The target was deoxycytidylate deaminase, with the sequence: MKTLYIAGPMTGHPELNYPAFNEAADQLRRAGYQVLNPAEHEKPCENPEWEDWMKEALGAVLRADAIATLPRWTGSRGAIVELAVAGALGKPHGPIGYWIKRAQQIGAN

The starting binder was an antibody Fv: VH: EVQLQQSGPELVKPGASVKISCKASGYSFSFDYMNWMKQSPEKSLEWIGEINTQSGDTTDNQKFKAKATLTVDKSSSTAYMQLKSLTSEDSAVYYCAREDGVYWGQGTSVTVSS VL: DIVLTQSPASLAVSLGQRATISCRASESVDIAGLSLLQWYQQKPGQPPKVLIYAANNLASGVPARFSGSGSGTDFSLNIHPVEEDDIAMYFCQQTLKYPLTFGGGTKLEIK

Folding the sequences together gives this model.
């Protein structure tokens, strides 16, 4: 039902952190969420700059109902912008475990 | 049903070492951090450090860097904290926690006595 | 290190009344329009339990009589109405900067 965007550190660690995004996406999908996972997004253009990736990311943030945060997102320039935009739009946020726990409680009701 | 199960209480002599375990069950998110906290009797909680459960990379509180060593065993979903050169100041309850405090272990009491 | 100062250290409140616990940070804990300040409840013999994350977000399964407010450096936890089950220690924690730090705690009692 609910669509979550995964926000977390990516710049400066593209391949090092793709496994974290993909594992989070898998776990959130098993919990019943739809997931917008930045690690699954194709290049927005031939030689993307940070701004090109950020435009795609912000588009996904706008479409999402809420934000799921990876650890250490506060050290990511991109994640900070994504959370600021989501916050301005009143979208809820929380770590991966918060969303998994919430899905379990809703399912129990 | 996520649980963090810590090893049992420890009674040890000054100068000894102890290794506390924290086993995750029910669900294991491999790319998260295991945090460790110290709670002395009638004291606030102190953050010791955290370890990435996949890479084993740590971020340590400088206050505890010489005292505590954090490790993980991915195959058993278990994190460890070794405390060395124990003194009476190290007598406390030690906790592991994940997901910004969403999950906590039950605590491990360490008592250092002569 | 960001120092968190809680007040009062001890608080006695009648059943049904309001309890207010303060946490002051030595520097701002804000990022991205969010205040990374958590509140925990700890009952005797138990680990801490998160009540509030990001200053004012009620954690899953926590009763609505708990609420958090504040931003920057000044934060409050409110409990209204206070129930007997609320006898516990309460801690704030900042999650913005390493080392992560906790407040000194507030003991809540029923008078």

The site combined several helices with short strands and a loop carrying target P71 and R72. VH E50 formed a salt bridge with that arginine, while VH T59 and VL Y98 hydrogen-bonded to it. CDR-H1 lay against the target helix spanning P19 to Q27, CDR-H3 against target G97 and K101, and CDR-L1 against target W73, I80 and L83. Binder residues are marked VH or VL and numbered sequentially along each chain. All structures and binding effects described here were predicted by computation, and none was measured in a laboratory.

The first mutant, VH Y27F/D32Y with VL Y53D/Y98F, had an estimated affinity far below that of the starting design. No reliable pose emerged, so only the old contacts offered clues. VL Y53 had hydrogen-bonded to the target H93 backbone and covered target H93, G94 and Y98, a surface that a short, charged aspartate probably fitted poorly. VL Y98F also removed the hydroxyl available to target R72. The starting sequence remained the working design.

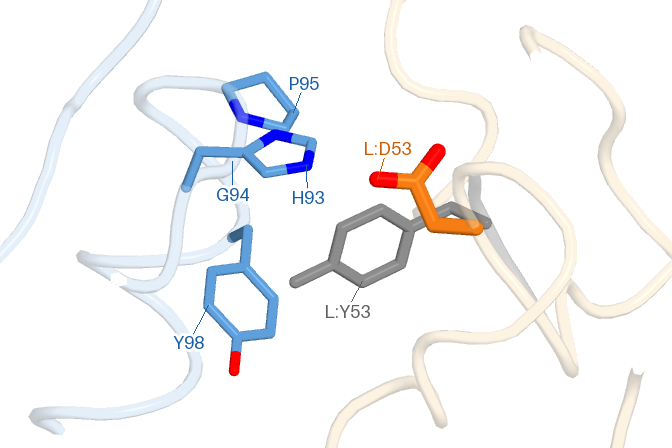
VL Y53D is overlaid on the earlier pose near target H93, G94 and Y98, with the old side chain gray, the new one orange and target residues blue. Throughout, dashed lines are the polar contacts of just the one model drawn; the text follows the consensus of the predictions, so the two can differ.

The VH S28A/Y33W/Y103W plus VL S60T mutant was expected to bind about as well as the working design, and was not kept. VH W33 rested on target P71 and R72 as the tyrosine had, and VH A28 stayed peripheral. VH W103 only grazed target K101, and VL T60 touched target Q105 without serine's hydrogen bond. New hydrogen bonds from VH S30 to target E23 may have offset these losses.

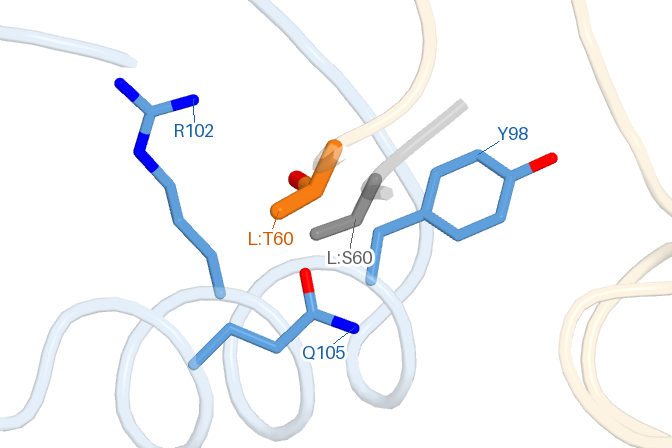
VL S60T is shown with target Y98, R102 and Q105.

VH F31Y with VL N57F was predicted to be favorable for binding. In CDR-L2, VL N57 had scarcely reached target H93, whereas the phenylalanine lay against both P92 and H93. Proline and histidine rings make good partners for an aromatic face, which may explain the gain. VH Y31 kept contact with target P19 and A20 but lost E23. Neither mutation was tested alone, and both were carried forward.

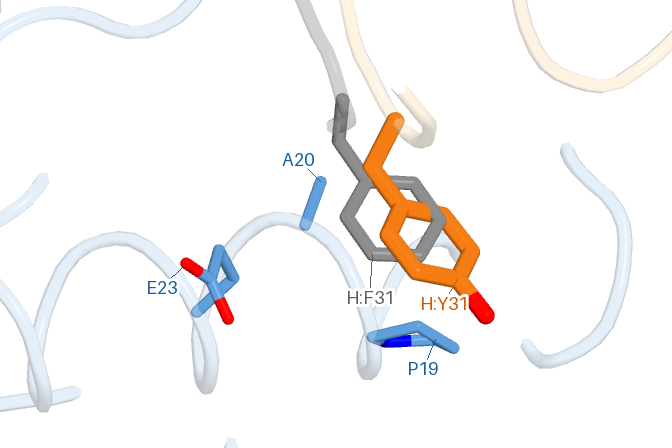
VH F31Y is shown with target P19, A20 and E23.

The mutant combining VH E99D with VL A32D/F57I/Y98F, set against the working design, was modelled as a far weaker binder and was dropped. It could not be placed reliably on the target. VH E99 had hydrogen-bonded to the backbone of target I96 and G97, which the shorter aspartate might not reach. VL A32D put a charge where alanine had met the nonpolar target I80 and A84, while the other mutations removed the ring beside target H93 and the hydroxyl beside target R72.

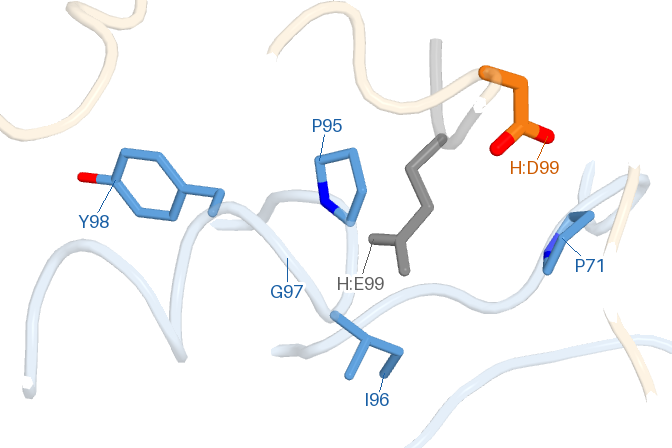
VH E99D is overlaid on the earlier pose near target P95, I96 and G97.

For VH Y31F with VL I31V/L58W/S60E, computed binding was lower, so the working design stood. VL E60 lay against target R102 and Q105 but lacked serine's hydrogen bond to Q105. Little else changed: VH F31 still met target P19 and A20, VL V31 still met target I80, and VL W58 only brushed target Y98, as leucine had. Beyond the lost bond, the contacts did not explain the decline.

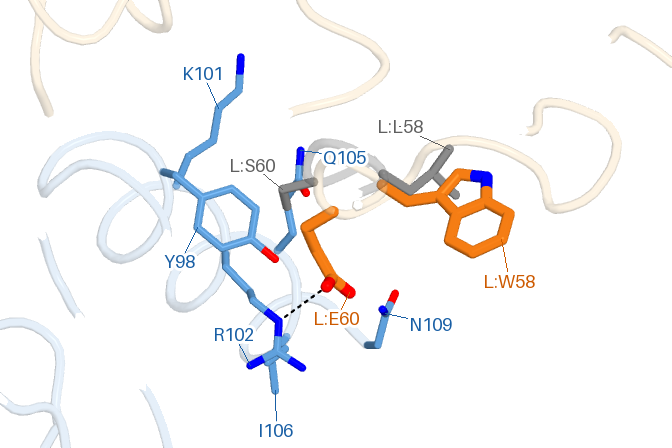
VL L58W/S60E is shown with target Y98, R102 and Q105.

The VL Y53N/A54G mutant's affinity was estimated to be lower than that of the working design, and it was set aside. The framework residue VL Y53 had rested on target P95 and Y98. Asparagine kept the latter contact and hydrogen-bonded to the target H93 backbone, but lost P95. VL G54, like alanine, hardly touched target H93. The new bond may not have repaid the loss of the ring, and glycine may have loosened CDR-L2.

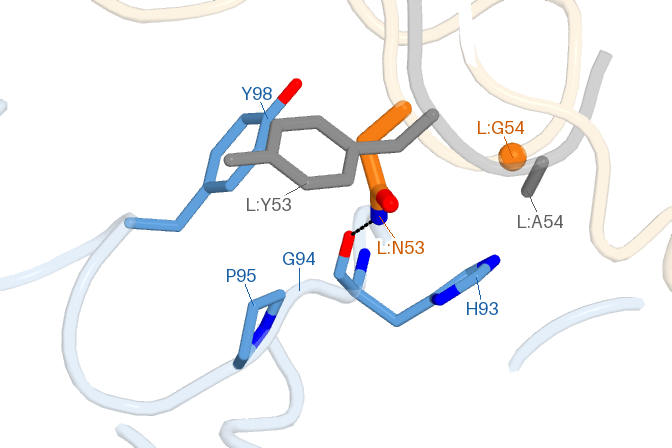
VL Y53N/A54G is shown with target H93, P95 and Y98.

The VH S28T/E99D plus VL I31K/Y98F mutant was expected to bind far less avidly than the working design, and was discarded. VH D99 touched target P95 but made neither of glutamate's hydrogen bonds to the target I96 and G97 backbone. VL F98 stayed against target R72 without bonding to it, and VL K31 stayed against target I80. VH T28 gained hydrogen bonds to target E23 and Q27, apparently too little to compensate.

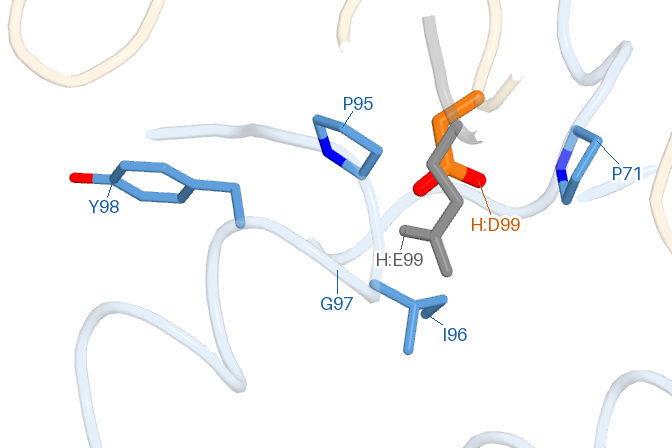
VH E99D is shown with target P95, I96 and G97.

VH Y31F/E50Y was predicted to be strongly unfavorable for binding and was not adopted. VH Y50 touched and hydrogen-bonded to target R72, but a neutral tyrosine could not reproduce the salt bridge. VH T59 and VL Y98 lost their hydrogen bonds to the same arginine. VH F31 meanwhile exchanged target P19 for E23. Disruption of the polar network around the arginine seemed the likelier cause, although the mutations were not separated.

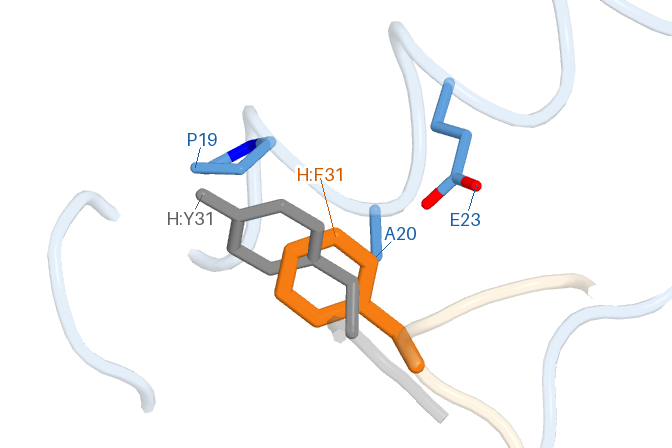
VH Y31F is shown with target P19, A20 and E23.

Compared with the working design, the VH S28L/Y31V mutant was a weaker predicted binder, and it too was dropped. VH L28 touched target E23 just as serine had. VH V31 also met E23, but gave up the tyrosine's contacts with target P19 and A20. A small, branched side chain probably could not cover this part of the helix as a ring did.

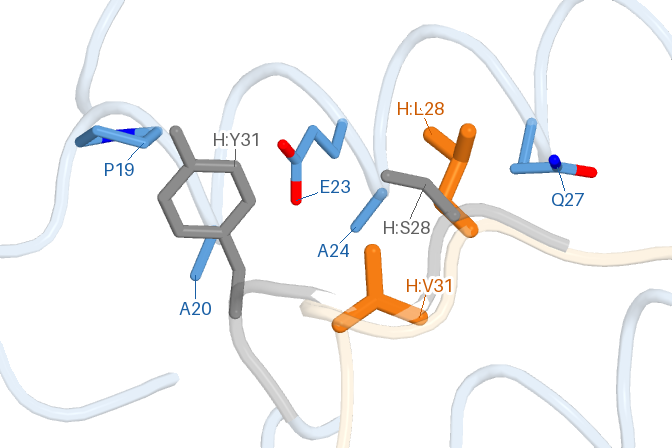
VH S28L/Y31V is shown with target P19, A20, E23 and Q27.

For VH F29Y with VL L34N, predicted binding was higher. VH F29 had made no consistent target contact. The tyrosine hydrogen-bonded to the target A20 backbone and settled against target E23, A24, L70 and I96, a setting that plausibly suited a ring with a polar tip. Its neighbor VH S30 gained hydrogen bonds to target E23. VL N34 traded leucine's contacts with target L83 and H93 for a hydrogen bond to the L83 backbone. Either mutation could have contributed, and both entered the working design.

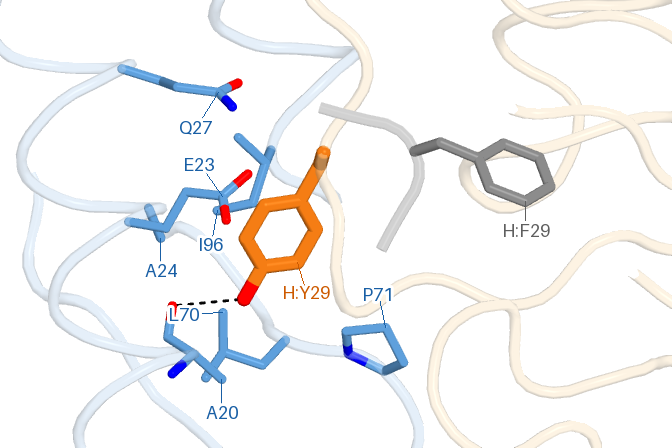
VH F29Y is shown with target A20, E23, A24, L70 and I96, with the old binder overlaid on the new pose.

The affinity of the VH S28T/T53L mutant was estimated to be close to that of the working design, which was retained. Where serine had made only glancing contact, VH T28 hydrogen-bonded to target Q27 through its own backbone. VH position 53 had no lasting target contact before or after. VH E99 and Y103 lost bonds to the target backbone, perhaps cancelling any gain.

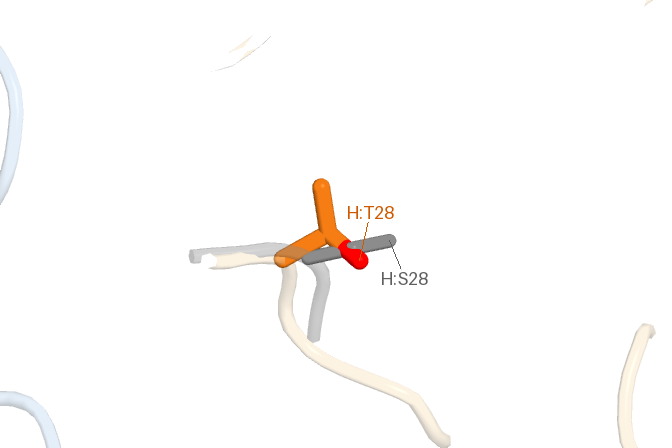
VH S28T is shown with no target residue near enough to be drawn.

The VL I31W/A54T mutant was expected to bind less avidly than the working design, and was not kept. VL I31 had rested on target W73, T74 and I80. In a shifted pose, the bulkier tryptophan lay on target G75, S76 and R77, and VL position 54 moved from target H93 to T74. VH T59 lost its hydrogen bond to target R72, and VH E99 its bond to the target I96 backbone. The shift apparently cost more than its new contacts supplied.

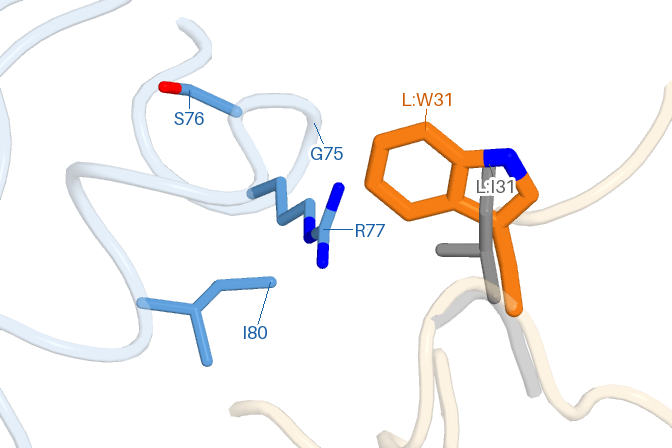
VL I31W is shown with target G75, S76, R77 and I80, with the old binder overlaid on the new pose.

VL I31K/G33I/Y53R/L100F was computed to be favorable for binding and became the working design. The pose shifted here too. VL K31 replaced isoleucine's packing with a hydrogen bond to the target G75 backbone, and VL I33 lay against target R77 and I80, where glycine had made no stable contact. VL R53 met target W73 and T74 instead of Y98, while VL F100 only skimmed target R72. VH Y27 and Y29 gained contacts as well. Because VL I31K had also appeared in a mutant predicted to be far weaker, the benefit probably depended on the accompanying mutations and the new pose.

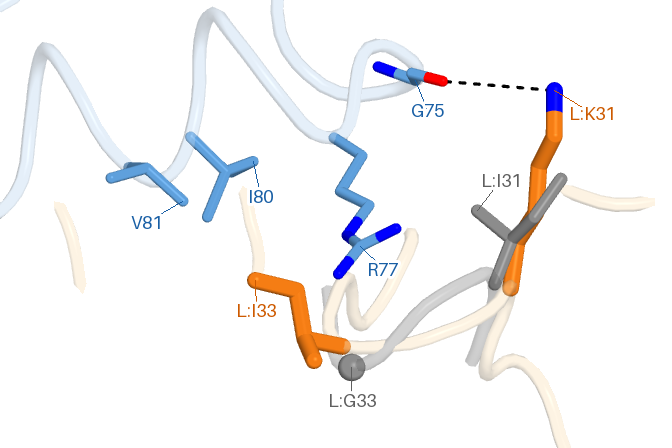
VL I31K/G33I is shown with target G75, R77 and I80, with the old binder overlaid on the new pose.

The VH S28Q/Y103W mutant, set against the working design, was modelled as a roughly equivalent binder and was not carried forward. VH Q28 kept a hydrogen bond from its backbone to target Q27, a bond that needs no particular side chain. VH Y103 had touched target P95 and bonded to the target Y98 backbone, whereas tryptophan rested on target G97 and K101. VH E99 regained bonds to the target backbone while VH D100 lost packing against target R72, so the exchanges seemed to balance.

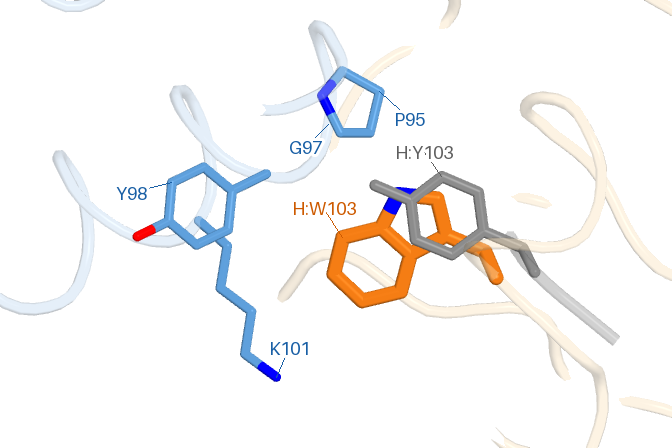
VH Y103W is shown with target P95, G97, Y98 and K101.

For VH Y27K/Y31V/D100E with VL R53D, predicted binding was far lower, and the working design stood. No dependable pose was obtained. VH D100 had formed a salt bridge with target R72 and a hydrogen bond to its backbone, a geometry that the longer glutamate might not preserve. The mutant also lost the VH Y27 ring from target I96, G97 and I100, and the VH Y31 ring from target P19, A20 and E23. VL R53D put a short acid where arginine had met target W73 and T74. Any of these could have contributed.

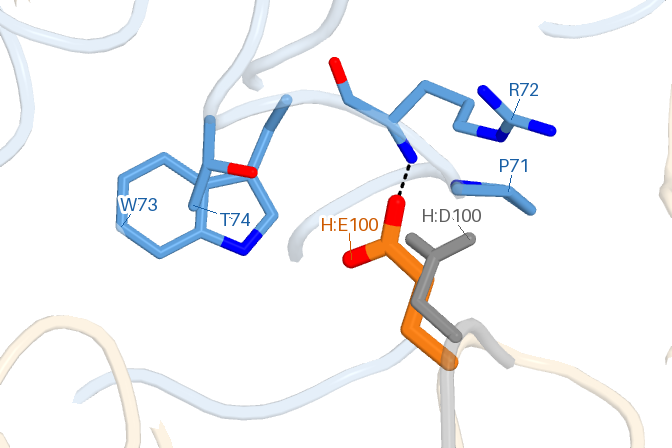
VH D100E is shown with target P71, R72, W73 and T74.

The best design overall carried VH F29Y/F31Y and VL I31K/G33I/L34N/Y53R/N57F/L100F, and was predicted to bind far better than the starting Fv. Its sequence was: VH: EVQLQQSGPELVKPGASVKISCKASGYSYSYDYMNWMKQSPEKSLEWIGEINTQSGDTTDNQKFKAKATLTVDKSSSTAYMQLKSLTSEDSAVYYCAREDGVYWGQGTSVTVSS VL: DIVLTQSPASLAVSLGQRATISCRASESVDKAINSLLQWYQQKPGQPPKVLIRAANFLASGVPARFSGSGSGTDFSLNIHPVEEDDIAMYFCQQTLKYPFTFGGGTKLEIK

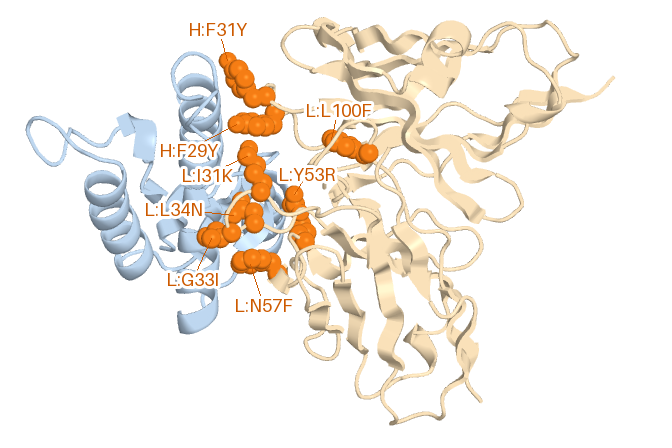
The whole final complex is shown with the target pale blue, the binder pale orange and the side chains that differ from the start as orange spheres.

Because mutations always came in groups, the preferences at single positions remained inferences. On VH, the predictions favored acids around target R72, with VH E50 and D100 forming salt bridges and VH Y33 lying alongside. They also favored tyrosines in CDR-H1: VH Y27 on target I96 and I100, VH Y29 reaching the target A20 backbone, and VH Y31 over target P19 and A20. VH S30 supplied hydrogen bonds to target E23. VH position 28 appeared tolerant, and VH position 103 accepted tyrosine or tryptophan.

On VL, the predictions favored hydrophobic side chains against the helix bearing target I80. These were VL I33 and F57, the latter resting on target W73, I80, L83 and A84 in the final pose. Beside them, polar VL K31 and N34 bonded to the target backbone from T74 to S76, and the long VL R53 lay on target W73 and T74.

The changes to avoid, each seen only in mutants with weaker predicted binding, were removing the charge of VH E50, shortening VH E99, replacing VH Y31 with valine or phenylalanine, removing the VL Y98 hydroxyl, and placing aspartate or asparagine at VL position 53.